# Designing a minibinder against an Actinomycetota protein

A tyrosine, the only aromatic residue at the site, lay on a strand among alanines, between one helix bearing a leucine and an arginine and another bearing two aspartates. This surface belonged to the target, a pyridoxamine 5'-phosphate oxidase N-terminal domain-containing protein from Actinomycetota.

Target sequence: MTSAEVLRRVADAPIARLATVRDTGAPHIVPVVFAYAAAGVDESADPAIVTAVDHKPKRTHDLARLRAIAHEPRVSVLVDHYDEDWDRLWWIRVDGHARIVDGEAAETARDLLCDKYSQYDDARPEGPAVAVTALTWRWWSADDSLG

Starting 72-residue binder: SEEGREAIRKVAKLAVSGKKTKKMILNRIVIAKNVHNLTKEEIISYAAEVFEEKASEGLFPDFKALVEKAFQ

The two are predicted to dock like this:
């Protein structure tokens, strides 16, 4: 059972690191903006972590991310906190299966992202969104704040 | 808690605005419920404050239906 504090920190975190497996088998890690969809993005209501892709991606890592997910859907999402007071260090890793979503699922993902990031107010993402589902959670904190 | 009440009041204001889908509102209810360990009764009570303040009580049955889904 994932604790309320773990969920809060993931929901509030401004950035995560998304790890994928390239078709070569090599690791690939990039920073992403994301949102936590506690009631999911589709009819199943399975919780999801969502990211969005511009419908005309201009960056090589956006294209590489989409190709990696199409090849190997197992991914990991890491949120962490560095602090000079090491008693306040923590990390949360969420493992799951990524898929590219469209239609109403993509619109739900976009709504959640636009609510979290005001930067989207004039530039709503219109391309496909990525939803990571079948989530399993691991965490650690130096001061036991995550339990 | 007060944080939980404020979280639900924000969700209720979004629901009253009419600018968000039912799925979006449901997502906000579920995260607030789980982060703040809220009961169904607490959520309904806190949201009712907003629907009354905004003179939008006609919309409250739809919101209550989403709260029911959040506890399924």
């Amino acid at each position: 059972m994932t604790s309320a504090e773990v969920l809060r920190r993931v929901a509030d975190a401004p950035i995560a690191r998304l790890a994928t497996v390239r078709d070569t088998g090599a690791p690939h890690i990039v920073p992403v903006v994301f949102a936590y969809a506690a009631a999911g993005v589709d009819e199943s209501a399975d919780p999801a972590i969502v990211t969005a892709v511009d419908h005309k991606p201009k960056r090589t890592h956006d294209l590489a991310r989409l190709r990696a997910i199409a090849h190997e859907p197992r991914v990991s999402v890491l949120v962490d906190h560095y602090d000079e007071d090491w008693d306040r260090l923590w990390w949360i890793r969420v493992d799951g299966h990524a898929r590219i979503v469209d239609g109403e699922a993509a619109e739900t993902a976009r709504d959640l992202l636009c609510d979290k990031y005001s930067q989207y107010d004039d530039a709503r993402p219109e391309g496909p969104a990525v939803a990571v589902t079948a989530l399993t959670w691991r965490w650690w904190s130096a001061d036991d704040s995550l339990g | 808690s007060e944080e939980g009440r404020e979280a639900i009041r924000k969700v209720a204001k979004l629901a009253v605005s009419g600018k968000k889908t039912k799925k979006m509102i449901l997502n906000r209810i579920v995260i607030a419920k789980n982060v703040h360990n809220l009961t169904k009764e607490e959520i309904i009570s806190y949201a009712a404050e907003v629907f009354e303040e905004k003179a939008s009580e006609g919309l409250f049955p739809d919101f209550k239906a989403l709260v029911e889904k959040a506890f399924q």

Nothing was measured in a laboratory: every structure and outcome came from computation. Each variant was compared with its parent, the best design up to that point. All changes were made in the binder, whose second helix, including positions 23 to 36, faced the target.

## Variant 1

Ser17 to Glu altered a first-helix residue with no steady target contact, while Val35 to Glu replaced a side chain resting against the target's Leu7 and Arg8. Predicted binding improved, and this variant became the parent.

Glu35 lay against the target's Ala4 and Arg8, and Glu17 made no contact. Elsewhere, binder Thr21 and Asn27 gained hydrogen bonds, while Lys23 lost several contacts. An acid beside an arginine was plausibly helpful, but neither change was tested alone.

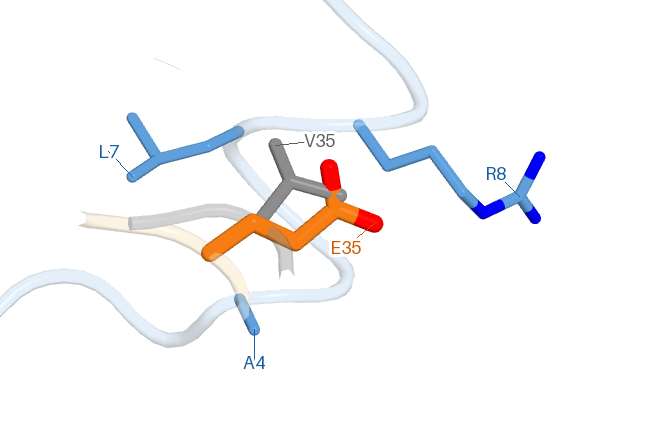
Val35 to Glu beside the target's Ala4, Leu7 and Arg8, with the old side chain gray, the new one orange and target residues blue. Each close-up shows one of several predicted models, with close polar atoms joined by dashes; only those that persist from model to model count as bonds in the text.

## Variant 2

Asn34 to Leu, His36 to Tyr and Asp62 to Glu all involved residues without steady target contacts. The modelled interaction got stronger, and all three were carried forward.

Only Leu34 reached the target, settling against its Leu7. Pairing two leucines can bury nonpolar surface, a likely but unisolated source of the gain.

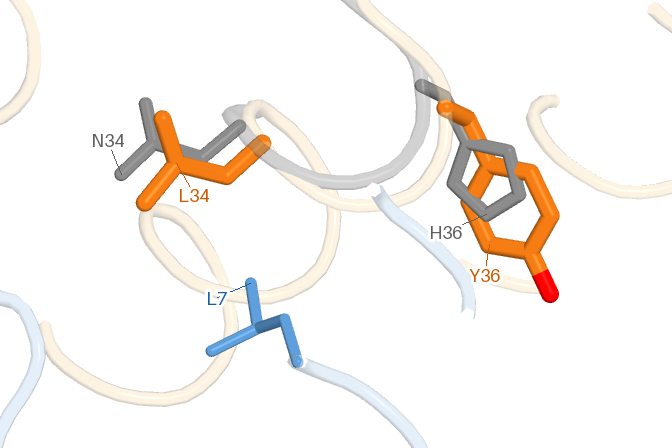
Asn34 to Leu and His36 to Tyr, with the target's Leu7.

## Variant 3

Met24 to Gln changed a residue lying across the target's Asp111 and Asp115, and Glu62 to Asp reverted a position outside the interface. Predicted binding was reduced, so the parent stayed.

Gln24 kept both contacts and added a hydrogen bond to the backbone of Asp111. That bond may not have repaid the cost of burying a polar amide, though position 62 could also have contributed.

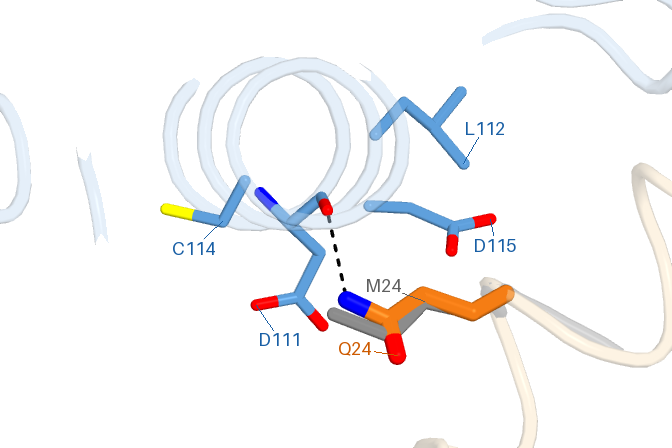
Met24 to Gln near the target's Asp111, Leu112 and Asp115.

## Variant 4

Lys20 to Asn replaced a loop residue salt-bridged to the target's Asp115, and Leu34 to Asn replaced the partner of its Leu7. The pair was predicted to be severely damaging and was discarded.

No reliable binding arrangement emerged. Weakening both ends of the interface might explain this, although earlier parents had managed with Asn34.

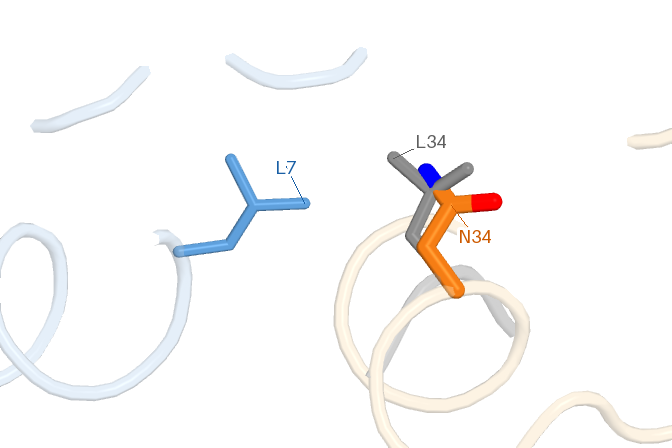
Leu34 to Asn beside the target's Leu7.

## Variant 5

Met24 to Phe, at the two target aspartates, came with Asn27 to Leu. Asn27 had hydrogen-bonded to the target backbone at Tyr36 and Ala38 and touched Ala37 and Leu112. The modelled interaction got far weaker, and neither change was kept.

The binder could not be placed with confidence. Leucine's side chain cannot form hydrogen bonds, which probably left target backbone groups unsatisfied; the rigid Phe24 ring may also have fitted poorly.

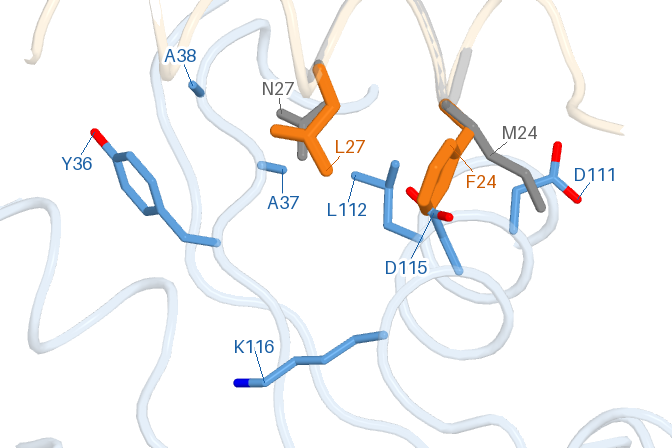
Asn27 to Leu and Met24 to Phe, laid onto the parent's pose, with the target's Tyr36, Ala38, Asp111 and Asp115.

## Variant 6

Lys23 to Ser shortened a residue touching the target's Thr108, and Glu35 to Val reverted one that now formed a salt bridge with its Arg8. The combination was predicted to be advantageous and became the parent.

Ser23 only grazed the target. Val35 again met Leu7 and Arg8, and binder Ile31 regained the target's Ala11. Closer nonpolar packing or removal of the long lysine may have helped. Since swaps in both directions at position 35 accompanied gains, the companion changes may have mattered more.

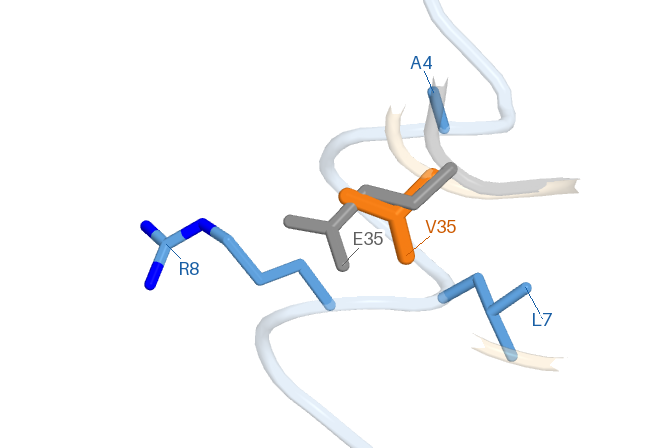
Glu35 to Val beside the target's Ala4, Leu7 and Arg8.

## Variant 7

Met24 to Gln, Arg28 to Leu and Ile31 to Leu came together. On the target, Met24 had touched both aspartates, Arg28 had paired with Asp115, and Ile31 had rested on Ala11 and Tyr36. Predicted binding fell sharply, leaving the parent in place.

The binder moved to another surface, where Gln24 met the target's His71 and Pro73, Leu28 its Ala70, and Leu31 its Leu66 and Arg67. Altering three central contacts apparently undermined the original arrangement.

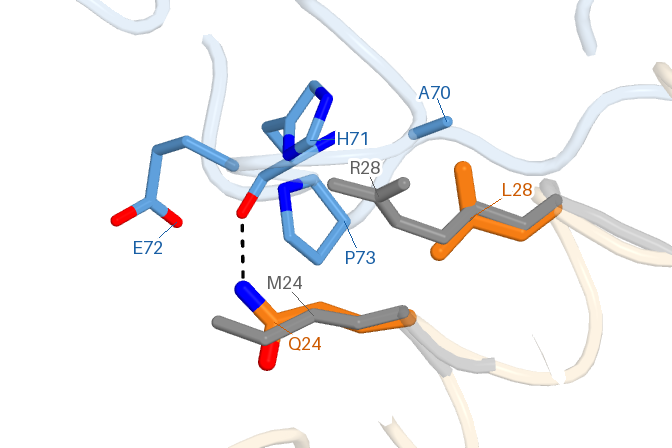
Met24 to Gln and Arg28 to Leu near the target's Ala70, His71 and Pro73, with the old binder laid onto the new pose.

## Variant 8

Leu34 to Pro and Val35 to Ala changed both residues covering the target's Leu7. A much weaker modelled interaction ruled the variant out.

Pro34 still touched Leu7, but Ala35 reached only Arg8, gaining a backbone hydrogen bond there. Binder Thr21 stopped packing against the target's Asp111. Proline probably strained the helix, while alanine offered less nonpolar surface.

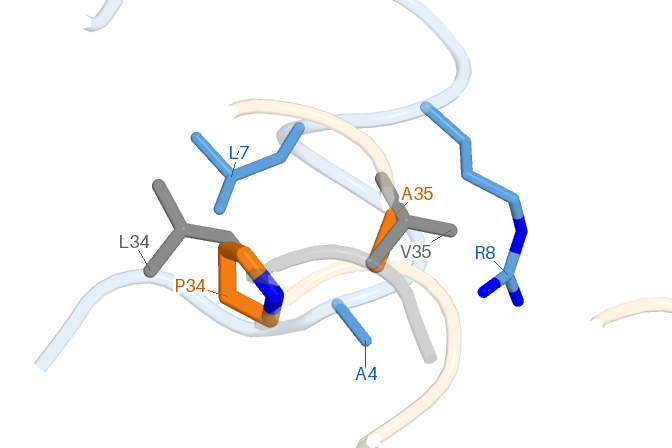
Val35 to Ala and Leu34 to Pro, with the target's Ala4, Leu7 and Arg8.

## Variant 9

Val35 to Tyr enlarged the residue on the target's Leu7 and Arg8, and Ala65 to Glu altered a fourth-helix position without contacts. Predicted binding declined, and both were dropped.

Tyr35 touched the target's Ala4 and hydrogen-bonded to its Glu5 and Arg8, but left Leu7. Binder Ile31 lost the target's Ala11, suggesting that the ring disturbed neighbouring packing.

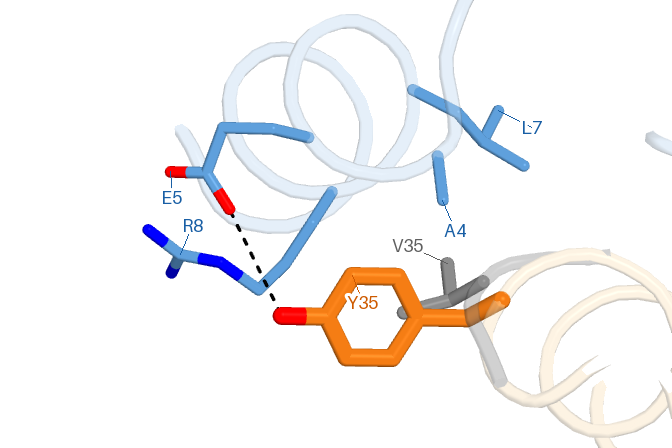
Val35 to Tyr among the target's Ala4, Glu5, Leu7 and Arg8.

## Variant 10

Leu26 to Glu, Arg28 to Leu and Val35 to Ile replaced residues touching, respectively, the target's Ala39, its Asp115, and its Leu7 and Arg8. The set was predicted to be highly damaging and was not retained.

Glu26 stayed on Ala39, Leu28 had no steady partner, and Ile35 traded Leu7 for Ala4. Binder Thr21 and Ile31 also lost packing. The missing salt bridge was one likely cause among several.

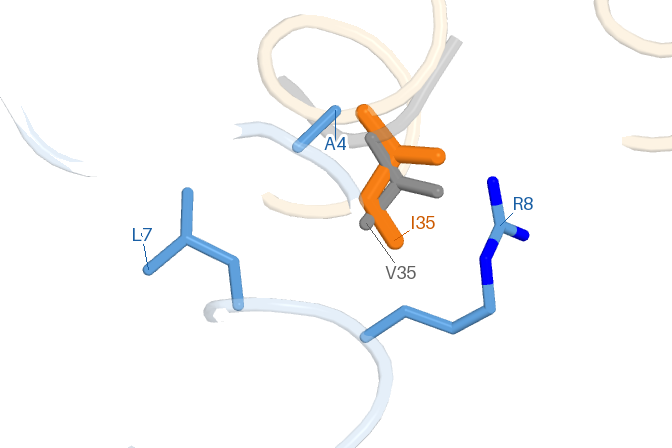
Val35 to Ile beside the target's Ala4, Leu7 and Arg8.

## Variant 11

Leu26 to Glu, next to the target's Ala39, was paired with Asn27 to Gly, at the residue bonded to the target backbone. The modelled interaction weakened drastically, so the parent stood.

No dependable placement was found. Glycine offers no amide side chain and tends to destabilize helices, and Glu26 may have added to the harm.

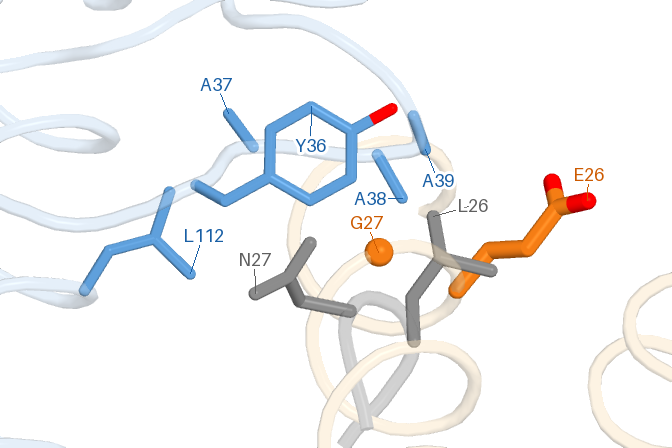
Asn27 to Gly and Leu26 to Glu, with the target's Tyr36, Ala38, Ala39 and Leu112.

## Variant 12

Lys20 to Tyr, Ile31 to Met and Val35 to Leu altered the partners of the target's Asp115, its Ala11 and Tyr36, and its Leu7 and Arg8, respectively. Predicted binding was essentially unchanged, and the parent was kept.

Tyr20 merely brushed Asp115. Met31 lay on the target's Tyr36 and Ala38, Leu35 met its Ala4 and Arg8, and binder Ser23 gained a hydrogen bond to its Thr108. The Lys20 salt bridge thus seemed dispensable in this combination.

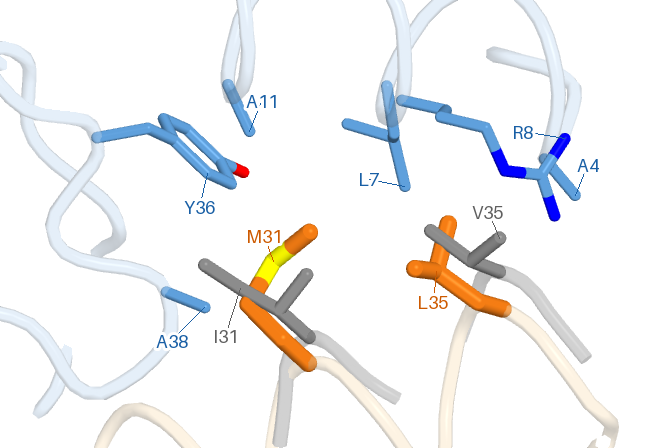
Ile31 to Met and Val35 to Leu, with the target's Ala4, Arg8, Tyr36 and Ala38.

## Variant 13

Lys20 to Leu was combined with Leu26 to Phe and Val30 to His. The old residues had contacted the target's Asp115, Ala39 and Ala38, in that order. The modelled interaction got weaker, and none was adopted.

Leu20 scarcely reached Asp115, Phe26 remained on Ala39, and His30 touched both alanines. Rings may have suited this small-residue loop poorly, but the contacts did not settle the cause.

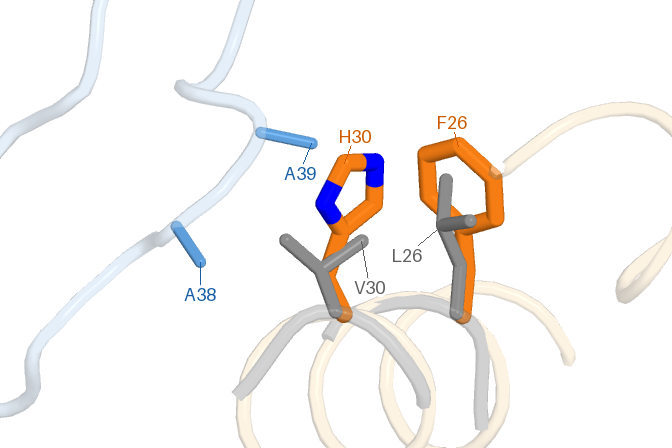
Val30 to His and Leu26 to Phe beside the target's Ala38 and Ala39.

## Variant 14

Arg28 to Ser changed a partner of the target's Asp115, Ile31 to Leu that of its Ala11 and Tyr36, and Leu34 to Val a partner of its Leu7. Together they reduced predicted binding and were set aside.

Leu31 and Val34 preserved those contacts, and binder positions 27, 30 and 31 even gained some. Ser28 made none, pointing to the lost salt bridge as the likeliest cost.

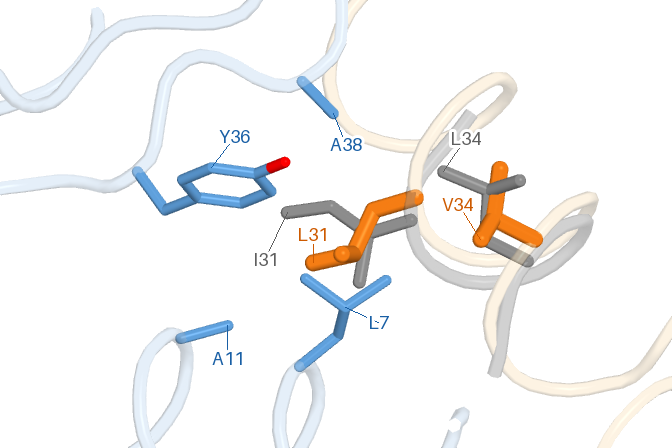
Ile31 to Leu and Leu34 to Val, with the target's Leu7, Ala11, Tyr36 and Ala38.

## Variant 15

Lys20 to Arg exchanged positive residues at the target's Asp115, while Val35 to Phe put a ring where valine had touched its Leu7 and Arg8. This pairing was predicted to be damaging, and the parent remained.

Both new residues kept the old contacts, but binder Ile31 lost the target's Ala11. As with Tyr35, a ring may have held the helix slightly away.

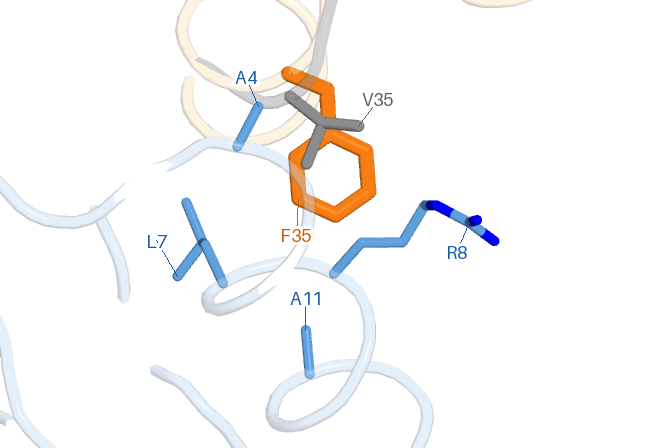
Val35 to Phe among the target's Ala4, Leu7, Arg8 and Ala11.

## Variant 16

Ser23 to Leu enlarged a residue just reaching the target's Thr108, Asp111 and Leu112. With it came Val30 to Asp, at the target's Ala38, and Val35 to Leu, at its Leu7 and Arg8. Predicted binding was greatly reduced, and the variant was rejected.

Leu23 pressed against Thr108 and Asp111, and binder Thr21 lost its hold on Asp111. Asp30 hardly touched the loop, and binder Leu26 left the target's Ala39. Leu35, which added Ala4, had been tolerated before, so crowding at 23 or charge at 30 seemed more likely responsible.

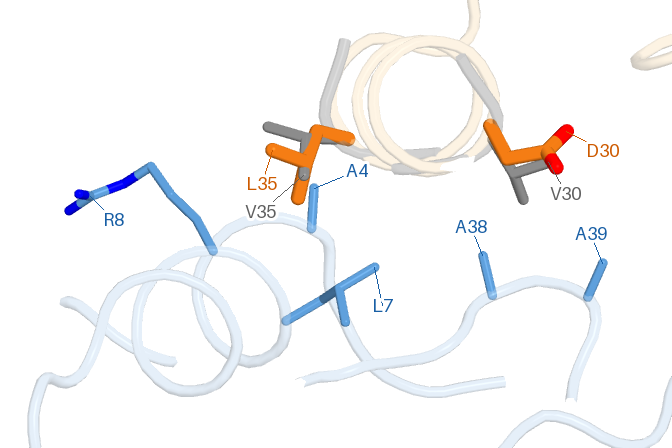
Val35 to Leu and Val30 to Asp, with the target's Leu7, Arg8, Ala38 and Ala39.

## Variant 17

Lys20 to Glu reversed a charge facing the target's Asp115, and Thr21 to Arg replaced a residue hydrogen-bonded to its Asp111. The modelled interaction became far weaker, and neither change survived.

The complex had no trustworthy geometry. Glu20 was probably repelled by the acidic helix, and arginine may have been too long to take over from threonine.

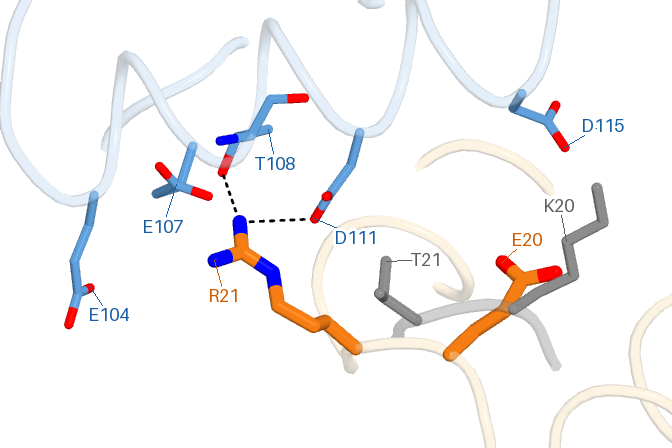
Thr21 to Arg and Lys20 to Glu near the target's Glu107, Asp111 and Asp115.

## Variant 18

Ser23 to Ile and Met24 to Asn changed residues near the target's Asp111, while Asn27 to Leu replaced the partner of its Tyr36 and Ala38 backbone. Heavy damage to binding was predicted, so the parent was retained.

The binder's position was left uncertain, as with every replacement of Asn27. This suggested that its hydrogen bonds anchored the helix, although it was never changed alone.

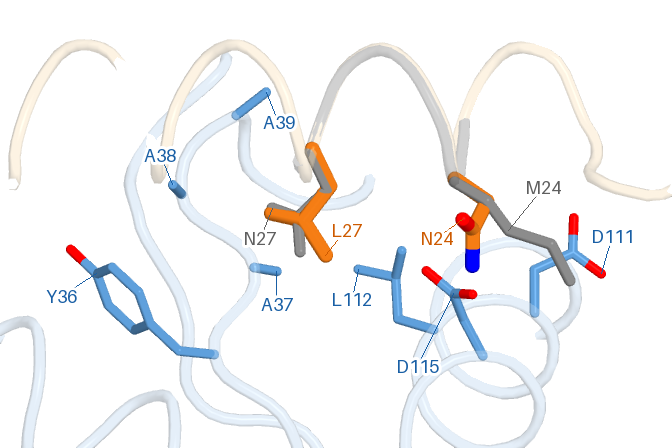
Asn27 to Leu and Met24 to Asn, laid onto the parent's pose, with the target's Tyr36, Ala38, Asp111 and Asp115.

## The best design

Variant 6 was best overall, with a confidently modelled interface and predicted binding far above that of the start. It carried Ser17 to Glu, Lys23 to Ser, Asn34 to Leu, His36 to Tyr and Asp62 to Glu, with Val35 restored.

Final sequence: SEEGREAIRKVAKLAVEGKKTKSMILNRIVIAKLVYNLTKEEIISYAAEVFEEKASEGLFPEFKALVEKAFQ

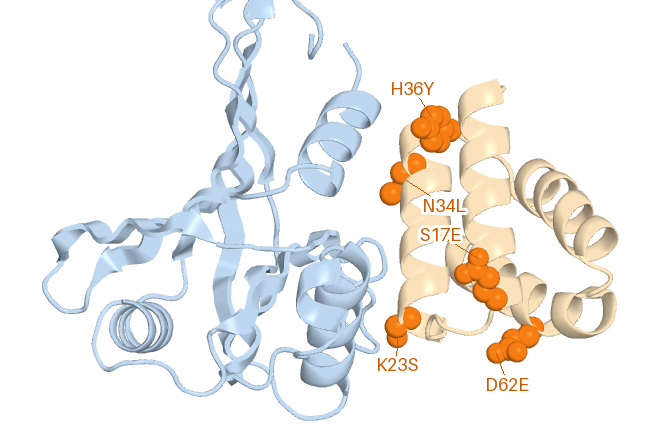
The final complex, with the target pale blue, the binder pale orange and side chains differing from the start as orange spheres.

## What this target wants

Because changes always came in groups, each preference remained an inference. At the centre, the predictions favored binder Asn27, whose amide could bond to the target backbone at Tyr36 and Ala38. Against the target's Asp111 and Asp115, they favored a hydroxyl at Thr21, flexible nonpolar Met24 and positive Arg28, with a small residue at 23. Lys20 supplied a second salt bridge but appeared more replaceable.

Elsewhere they favored moderately sized nonpolar side chains: binder Leu26 and Val30 on the target's alanine loop, Ile31 on its Ala11 and Tyr36, and Leu34 and Val35 on its Leu7. Predicted binding suffered in variants that replaced Asn27 or Arg28, put acids at 20, 26 or 30, introduced proline or glycine into the helix, or placed rings at 35. Added hydrogen bonds alone were no guarantee of a stronger modelled interaction.